# Side-chain edits in a minibinder against an Acrocarpospora Wbl-type protein

A proline in one of the target's helices marked the site, offering its nonpolar ring to the starting design, a 69-residue minibinder. The target was a 4Fe-4S Wbl-type domain-containing protein from Acrocarpospora. All structures and outcomes described here were predicted computationally, and none was tested by experiment.

Target sequence: MTLLQLPRTIAPPNTLSDLNELRLTVMAYGTCRGTTNPDAWFPDEPDWEDDSQEATEARGTHKQTARMLCGGCPVRAECLEAALAEEQLLPRSAIHGIRGARSAWERLKLRRSRQRSATRQTRKAA

Starting binder: SKKELDEQAEIIRAIAKKYLAKKSPKVFKAIEKALDDYDDNKDELSEETLIQILSIAAYRIKQFLSGLQ

Predicted structure:
């Protein structure tokens, strides 16, 4: 497997060294580098608890935007895993911007899903 | 140490203001919010988490700076 061919199967990093290697890979090959419009990666996100129709529509738009901006990026899987690892312990308010073809909302949901699965596995291993 | 992290936060804030505030106000706003979260939570969050907040802010500057030159 090369970095340019990695699908959704790349493993979460286990160490700071693994995370730093992902970051260097993203910095070397990420298509967002060199953009003249970085603000496109930072749509306004509704509050996490906002369940209005407007918030729901915005999240759908941000999901589409993320795929449009990052869908062709050869290191989008690495970018996503680096983002999730970096954001793992952050408060929800510190998570924003499109990373790895995912909106901030999508990454928060992925984090929650992974934490629930990890908790279940830890309990069963006892 | 926390004193060193406070110094890094001020450096990051100054660089973001200098290079991003005018050309990329949404990126600047996101970095400012992250640094406000650092200041607001530095007595509650672990040093590891605080380092990550600052590291992400610094990374975002590096990520976008070359395209704005």
């Amino acid at each position: 497997m090369t970095l340019l061919q990695l699908p959704r199967t790349i493993a979460p990093p286990n160490t700071l060294s693994d995370l730093n290697e992902l970051r260097l890979t993203v910095m070397a090959y990420g298509t967002c580098r060199g953009t003249t419009n970085p603000d496109a990666w930072f749509p306004d996100e509704p509050d996490w608890e906002d369940d209005s129709q407007e918030a729901t529509e915005a999240r759908g738009t941000h999901k589409q935007t993320a795929r449009m901006l990052c869908g062709g990026c050869p290191v989008r899987a690495e970018c996503l895993e680096a983002a999730l690892a970096e954001e793992q312990l952050l408060p929800r308010s510190a998570i924003h911007g499109i990373r790895g073809a995912r909106s901030a909302w999508e990454r928060l949901k992925l984090r929650r899903s992974r934490q629930r699965s990890a908790t279940r596995q830890t309990r069963k291993a006892a | 140490s926390k004193k060193e992290l406070d110094e890094q936060a001020e450096i990051i804030r100054a660089i973001a203001k200098k290079y991003l505030a005018k050309k990329s106000p949404k990126v600047f706003k996101a970095i400012e919010k992250a640094l406000d979260d650092y200041d607001d939570n530095k007595d509650e969050l672990s040093e590891e988490t605080l380092i990550q907040i600052l590291s992400i802010a610094a990374y975002r500057i590096k990520q976008f700076l070359s395209g704005l030159q």

Each trial edited the incumbent, the best design up to that point. Target residues are always labelled as such; all others belong to the binder.

## 1. Histidine in place of Tyr59

With histidine in place of Tyr59, affinity was estimated to be close to that of the starting design, which remained the incumbent. The tyrosine, in helix 3, had rested on target Met27, whereas histidine found no stable partner. That tyrosine contact apparently contributed little.

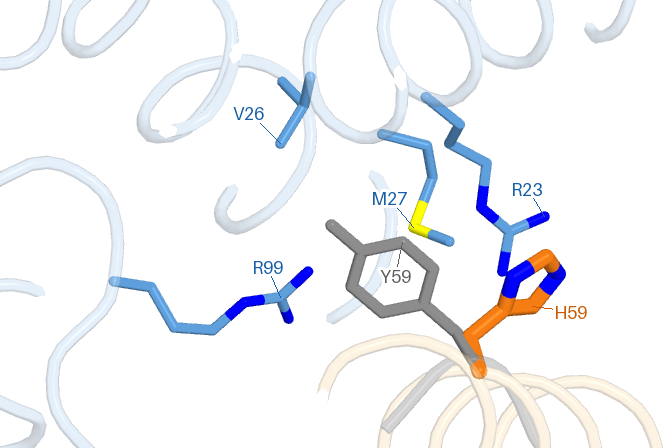
Histidine (orange) in place of Tyr59 (gray), with target Arg23, Val26, Met27 and Arg99 in blue. Throughout, dashed lines are the polar contacts of just the one model drawn; the text goes by what most predictions agree on, which may be fewer bonds.

## 2. Alanine in place of Ser24

Introducing alanine in place of Ser24 gave tighter predicted binding, and the edit was carried forward. This loop position lay against target Pro38 both before and after. A methyl group probably suited the nonpolar proline ring better than a hydroxyl, which is costly to remove from water.

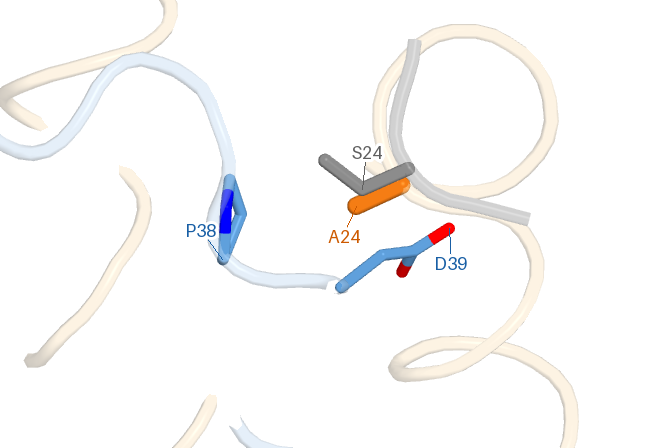
Alanine in place of Ser24, with target Pro38 and Asp39.

## 3. Valine in place of Ala24

Valine in place of Ala24 was predicted to bind more weakly than the incumbent. The branched side chain reached target Asp39 as well as Pro38, but binder Leu68 lost contact with target Thr36. Extra bulk in the loop may have disturbed the neighbouring packing.

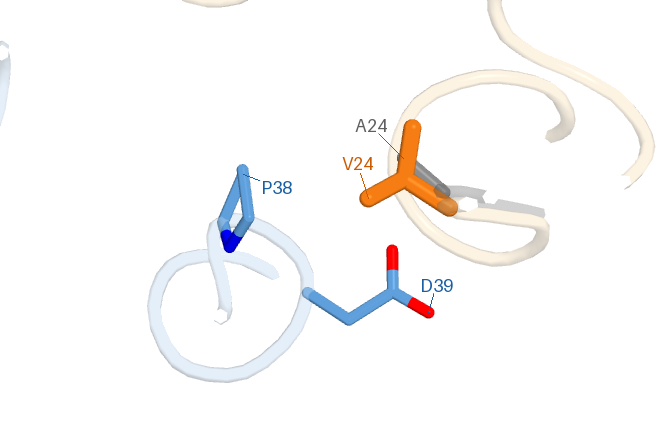
Valine in place of Ala24, with target Pro38 and Asp39.

## 4. Leucine in place of Ser66, alanine in place of Gly67

The variant with leucine in place of Ser66 and alanine in place of Gly67 was modelled as a worse binder than the incumbent. Both original residues, late in helix 3, had only grazed the target loop around Gly34. Alanine settled against that glycine, but leucine gained no lasting contact, and binder Leu68 left target Thr36. The effects of the two edits could not be separated.

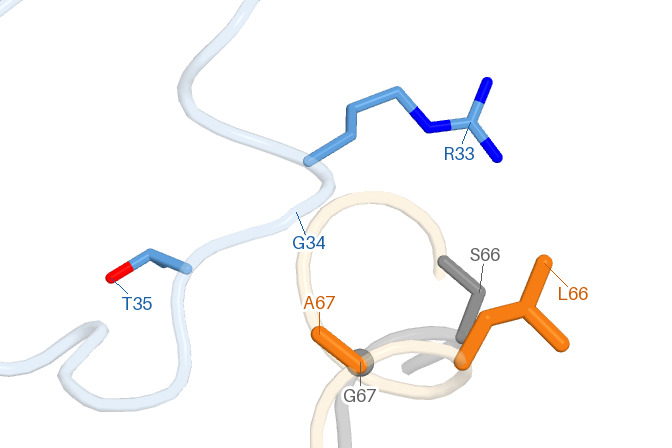
Leucine in place of Ser66 and alanine in place of Gly67, with target Arg33, Gly34 and Thr35.

## 5. Glutamate in place of Ala24

Relative to the incumbent, glutamate in place of Ala24 made the computed interaction far weaker. Glutamate still met target Pro38 and added a hydrogen bond to the backbone of target Asp39, but brought its negative charge close to that aspartate's. Binder Leu68 also lost target Thr36 and Pro38. Repulsion and disrupted packing plausibly outweighed the new bond.

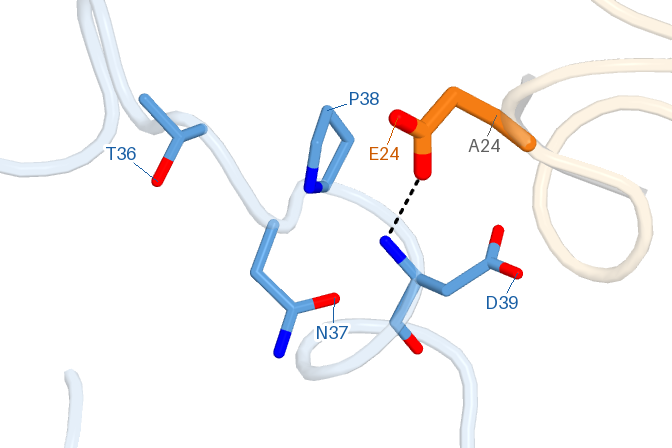
Glutamate in place of Ala24, with target Thr36, Asn37, Pro38 and Asp39.

## 6. Tyrosine in place of Ala24

With tyrosine in place of Ala24, estimated affinity was lower than the incumbent's. The ring contacted target Pro38, as alanine had, but binder Leu68 again came away from target Thr36 and Pro38. Since tyrosine is uncharged, size itself seemed to be a liability here.

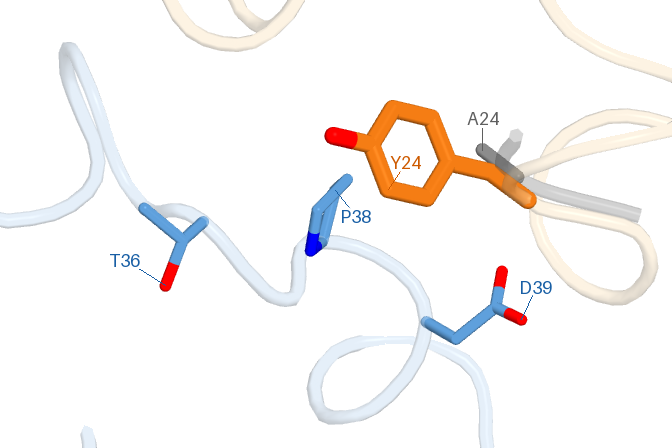
Tyrosine in place of Ala24, with target Thr36, Pro38 and Asp39.

## 7. Asparagine in place of Leu68

Introducing asparagine in place of Leu68 gave much looser predicted binding. Leucine, at the end of helix 3, had covered target Thr36 and Pro38, while asparagine merely brushed target Thr35. The polar amide was probably unable to replace that hydrophobic packing.

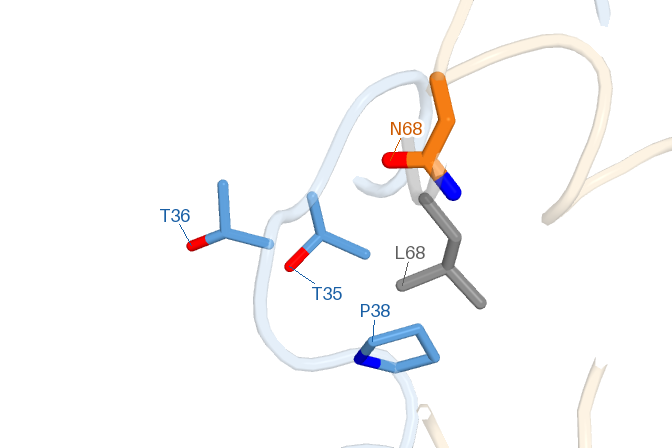
Asparagine in place of Leu68, with target Thr35, Thr36 and Pro38.

## 8. Leucine in place of Phe64

Against the incumbent, modelled binding with leucine in place of Phe64 was far weaker. From helix 3, the phenyl ring had spanned target Thr35, Pro38 and Phe42, of which leucine reached only the proline. New contacts elsewhere, including binder Gln63 with target Met27, did not compensate. The site appeared to need the breadth of a ring as well as hydrophobicity.

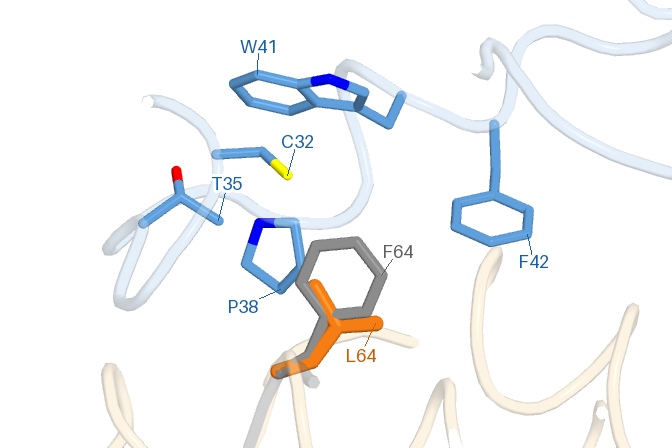
Leucine in place of Phe64, with target Cys32, Thr35, Pro38, Trp41 and Phe42.

## 9. Asparagine in place of Phe64, arginine in place of Leu68

The variant with asparagine in place of Phe64 and arginine in place of Leu68 was predicted to be a much worse binder than the incumbent. Asparagine retained only target Pro38, and arginine exchanged leucine's packing for a glancing contact with target Thr35. Their shares of the loss were unresolved, but the result agreed with the single edits at both positions.

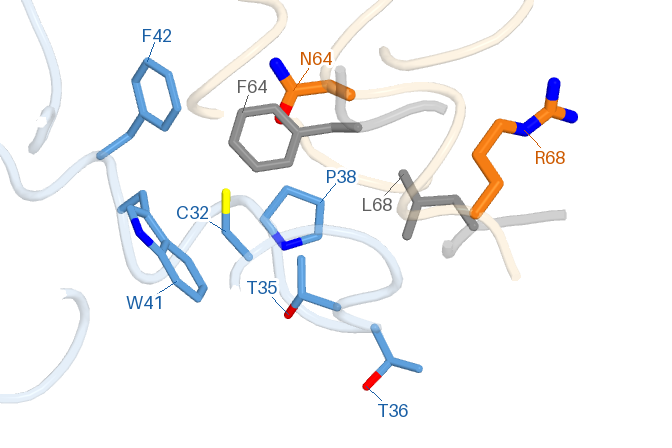
Asparagine in place of Phe64 and arginine in place of Leu68, with target Thr35, Thr36, Pro38 and Phe42.

## 10. Asparagine in place of Gln52, tryptophan in place of Ile53

Asparagine in place of Gln52 with tryptophan in place of Ile53 left the computed interaction about as strong as the incumbent's, and neither was kept. In helix 3, the shorter amide largely withdrew from target Glu86, while tryptophan lay on target Leu90 as isoleucine had. Binder Asp37 lost its hydrogen bond to target Ser93. These changes may have been minor or may have offset one another.

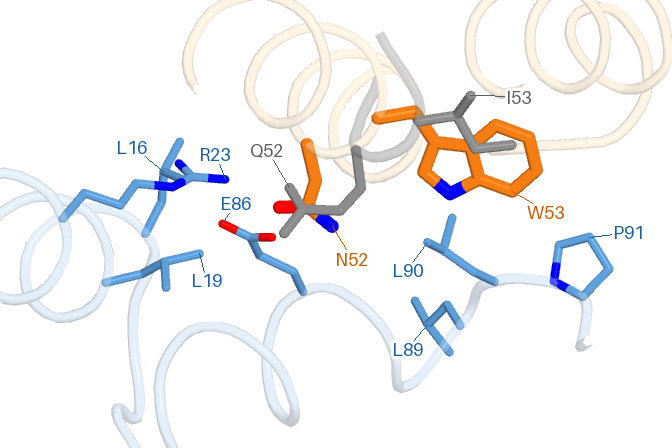
Asparagine in place of Gln52 and tryptophan in place of Ile53, with target Leu16, Leu19, Glu86 and Leu90.

## 11. Leucine in place of Val27, glutamine in place of Leu68

With leucine in place of Val27 and glutamine in place of Leu68, affinity was estimated to fall below the incumbent's. Position 27, in helix 2, kept its contact with target Phe42 and its backbone hydrogen bond to target Asp39, but lost target Pro38. Glutamine only skimmed target Thr35. Both edits thus removed packing from the proline, and either could have been responsible.

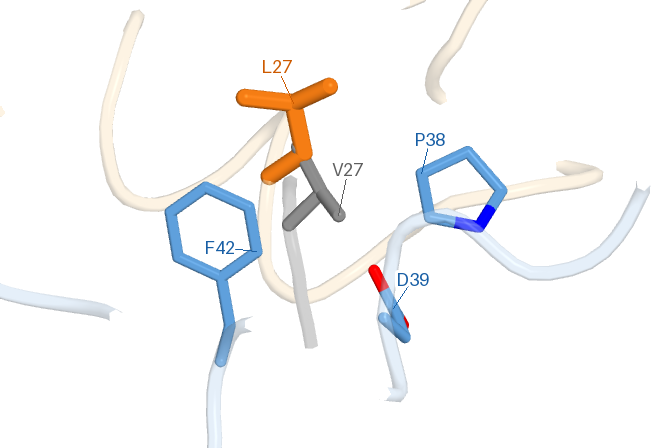
Leucine in place of Val27, with target Pro38, Asp39 and Phe42.

## 12. Glutamine in place of Ala24

Introducing glutamine in place of Ala24 loosened predicted binding greatly. Where alanine had met only target Pro38, glutamine also lay against target Asn37 and Asp39 and hydrogen-bonded to the backbone of target Thr36 and Asp39. These added contacts did not explain the loss, although confining a long polar side chain may have cost more than they returned.

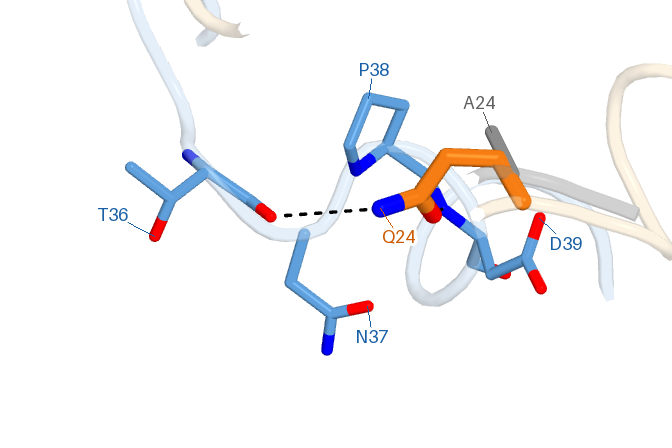
Glutamine in place of Ala24, with target Thr36, Asn37, Pro38 and Asp39.

## 13. Methionine in place of Ile53

Methionine in place of Ile53 was roughly equivalent to the incumbent in modelled binding and was not adopted. It preserved the contact with target Leu90 and extended to target Pro91. Together with the earlier tryptophan, this suggested a position tolerant of different hydrophobic shapes.

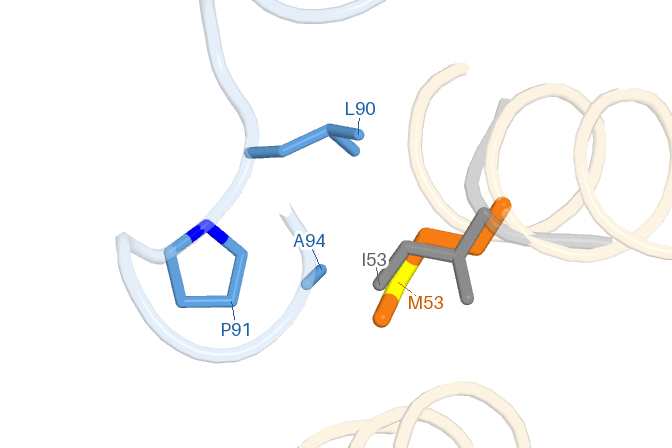
Methionine in place of Ile53, with target Leu90, Pro91 and Ala94.

## 14. Isoleucine in place of Pro25

The variant with isoleucine in place of Pro25 was predicted to be a poorer binder than the incumbent. Proline, at the start of helix 2, had scarcely reached target Asp39, to which isoleucine formed a backbone hydrogen bond. However, binder Ser55 lost its hydrogen bond to target Arg23, and binder Leu68 parted from target Thr36. Proline's rigidity may have helped to position the helices.

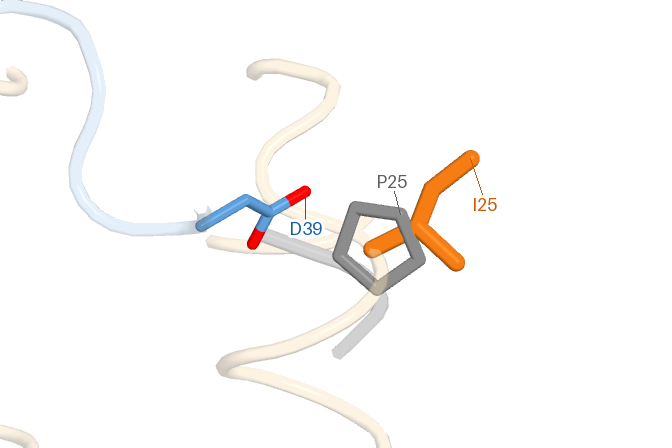
Isoleucine in place of Pro25, with target Asp39.

## 15. Phenylalanine in place of Tyr59

Relative to the incumbent, phenylalanine in place of Tyr59 strengthened the computed interaction, and it was carried forward with Ala24. In the incumbent, tyrosine had rested on target Arg23 and Met27; phenylalanine added target Val26 and Arg99. Binder Phe64 also gained target Cys32, and binder Arg60 and Ser66 formed new hydrogen bonds to the target backbone. A wholly nonpolar ring probably seated better here than either tyrosine or histidine.

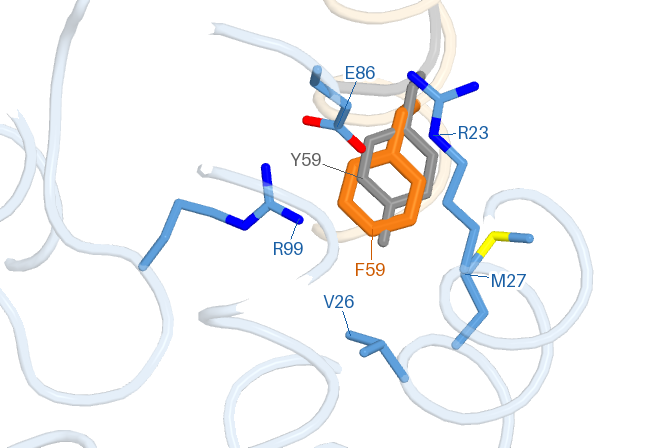
Phenylalanine in place of Tyr59, with target Arg23, Val26, Met27, Glu86 and Arg99.

## 16. Tyrosine in place of Leu68

Introducing tyrosine in place of Leu68 gave far looser predicted binding. Leucine's packing against target Thr36 and Pro38 disappeared, tyrosine made no persistent contact, and binder Phe64 lost target Cys32. The larger, rigid side chain apparently could not occupy leucine's place.

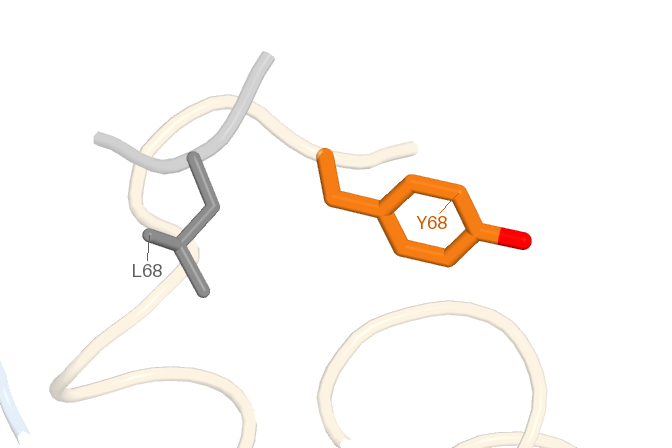
Tyrosine in place of Leu68, with the previous binder superimposed on the new pose and no target residue near enough to draw.

## 17. Glutamate in place of Gln52, leucine in place of Gly67

Compared with the incumbent, modelled binding with glutamate in place of Gln52 and leucine in place of Gly67 was much weaker. Position 52 traded packing on target Glu86 for a salt bridge with target Arg23, which lost its hydrogen bond to binder Ser55. Glycine had lightly bordered the target loop from Arg33 to Thr36, while leucine brushed only target Thr35. Competition for the arginine or crowding at the loop could have contributed.

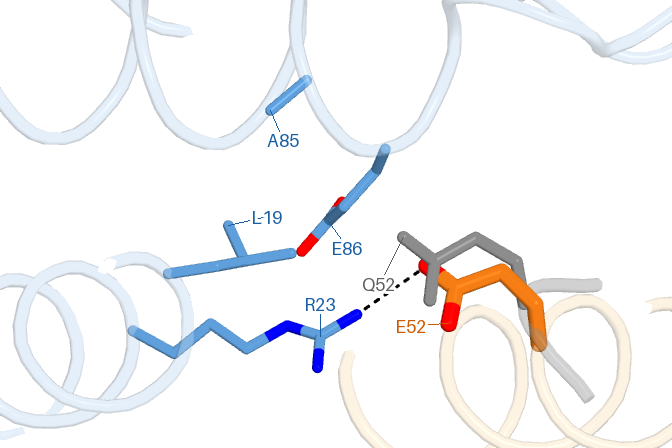
Glutamate in place of Gln52, with target Leu19, Arg23, Ala85 and Glu86.

## 18. Alanine in place of Ile51 and of Gly67

The variant with alanine in place of both Ile51 and Gly67 was predicted to bind about as well as the incumbent, which was retained. Position 51, in helix 3, had no stable target contact in either form. Ala67 again settled on target Gly34, while binder Arg60 and Ser66 lost hydrogen bonds to the target backbone. Alanine thus seemed tolerable at 67, casting suspicion on Leu66 in trial 4.

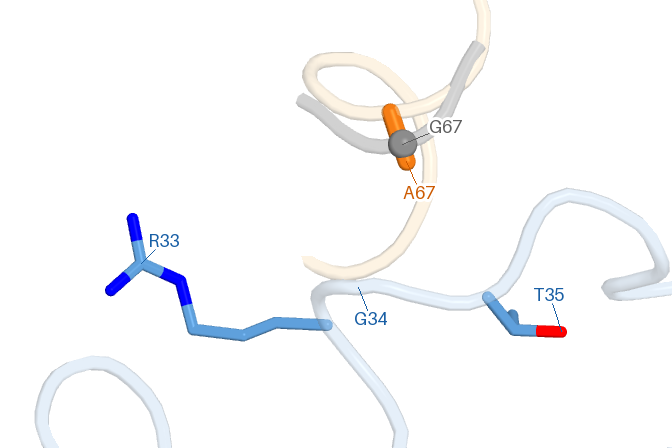
Alanine in place of Gly67, with target Arg33, Gly34 and Thr35.

## 19. Isoleucine in place of Ala34, phenylalanine in place of Asp37

Relative to the incumbent, isoleucine in place of Ala34 with phenylalanine in place of Asp37 made the computed interaction stronger, and both were kept. In helix 2, alanine had lacked a stable partner and aspartate had only grazed target Ser93 and Ala94. Isoleucine now rested on target Leu90, which binder Ile53 relinquished, and phenylalanine on target Pro91. Binder Arg60 exchanged hydrogen bonds to the target backbone for a salt bridge with target Glu86. Covering the nonpolar loop residues probably helped, though neither edit could be credited alone.

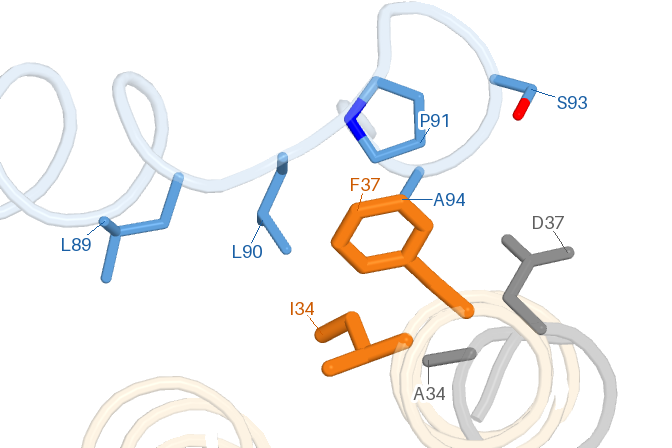
Isoleucine in place of Ala34 and phenylalanine in place of Asp37, with target Leu89, Leu90, Pro91, Ser93 and Ala94.

## The final design and what the target favored

The best design combined Ala24, Ile34, Phe37 and Phe59. It was predicted to bind far better than the starting design, and its interface was modelled with confidence.

Final binder: SKKELDEQAEIIRAIAKKYLAKKAPKVFKAIEKILDFYDDNKDELSEETLIQILSIAAFRIKQFLSGLQ

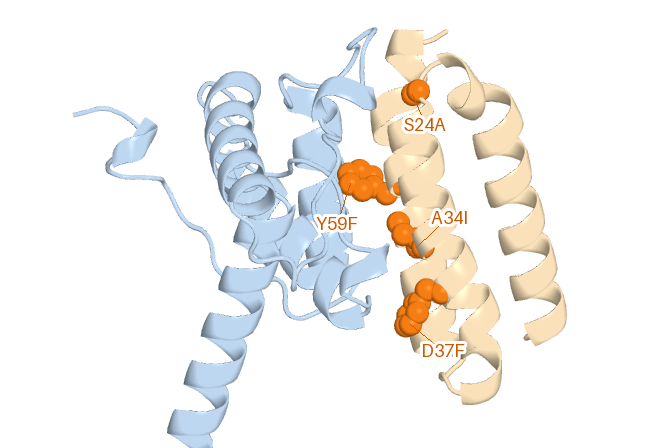
The final complex, with the target in pale blue, the binder in pale orange and side chains that differ from the start as orange spheres.

The predictions favored closely fitted nonpolar packing around target Pro38 and Phe42: a small alanine at binder position 24, an aromatic ring at 64 and leucine at 68, alongside Val27 and the rigid Pro25. They also favored phenylalanine at 59, against target Arg23 and Met27, and the hydrophobic pair at 34 and 37, over target Leu90 and Pro91. Binder Lys26, Ser55 and Arg60 made polar links to target Asp44, Arg23 and Glu86, respectively, but were never edited, so their value remained unknown.

The predictions disfavored larger residues at 24, especially glutamate and glutamine, smaller nonaromatic ones at 64, and polar residues or tyrosine at 68. Leucine at 66 or 67 was also suspect, though tried only in paired edits. Near target Pro38, preserving the nonpolar fit appeared to matter more than adding hydrogen bonds.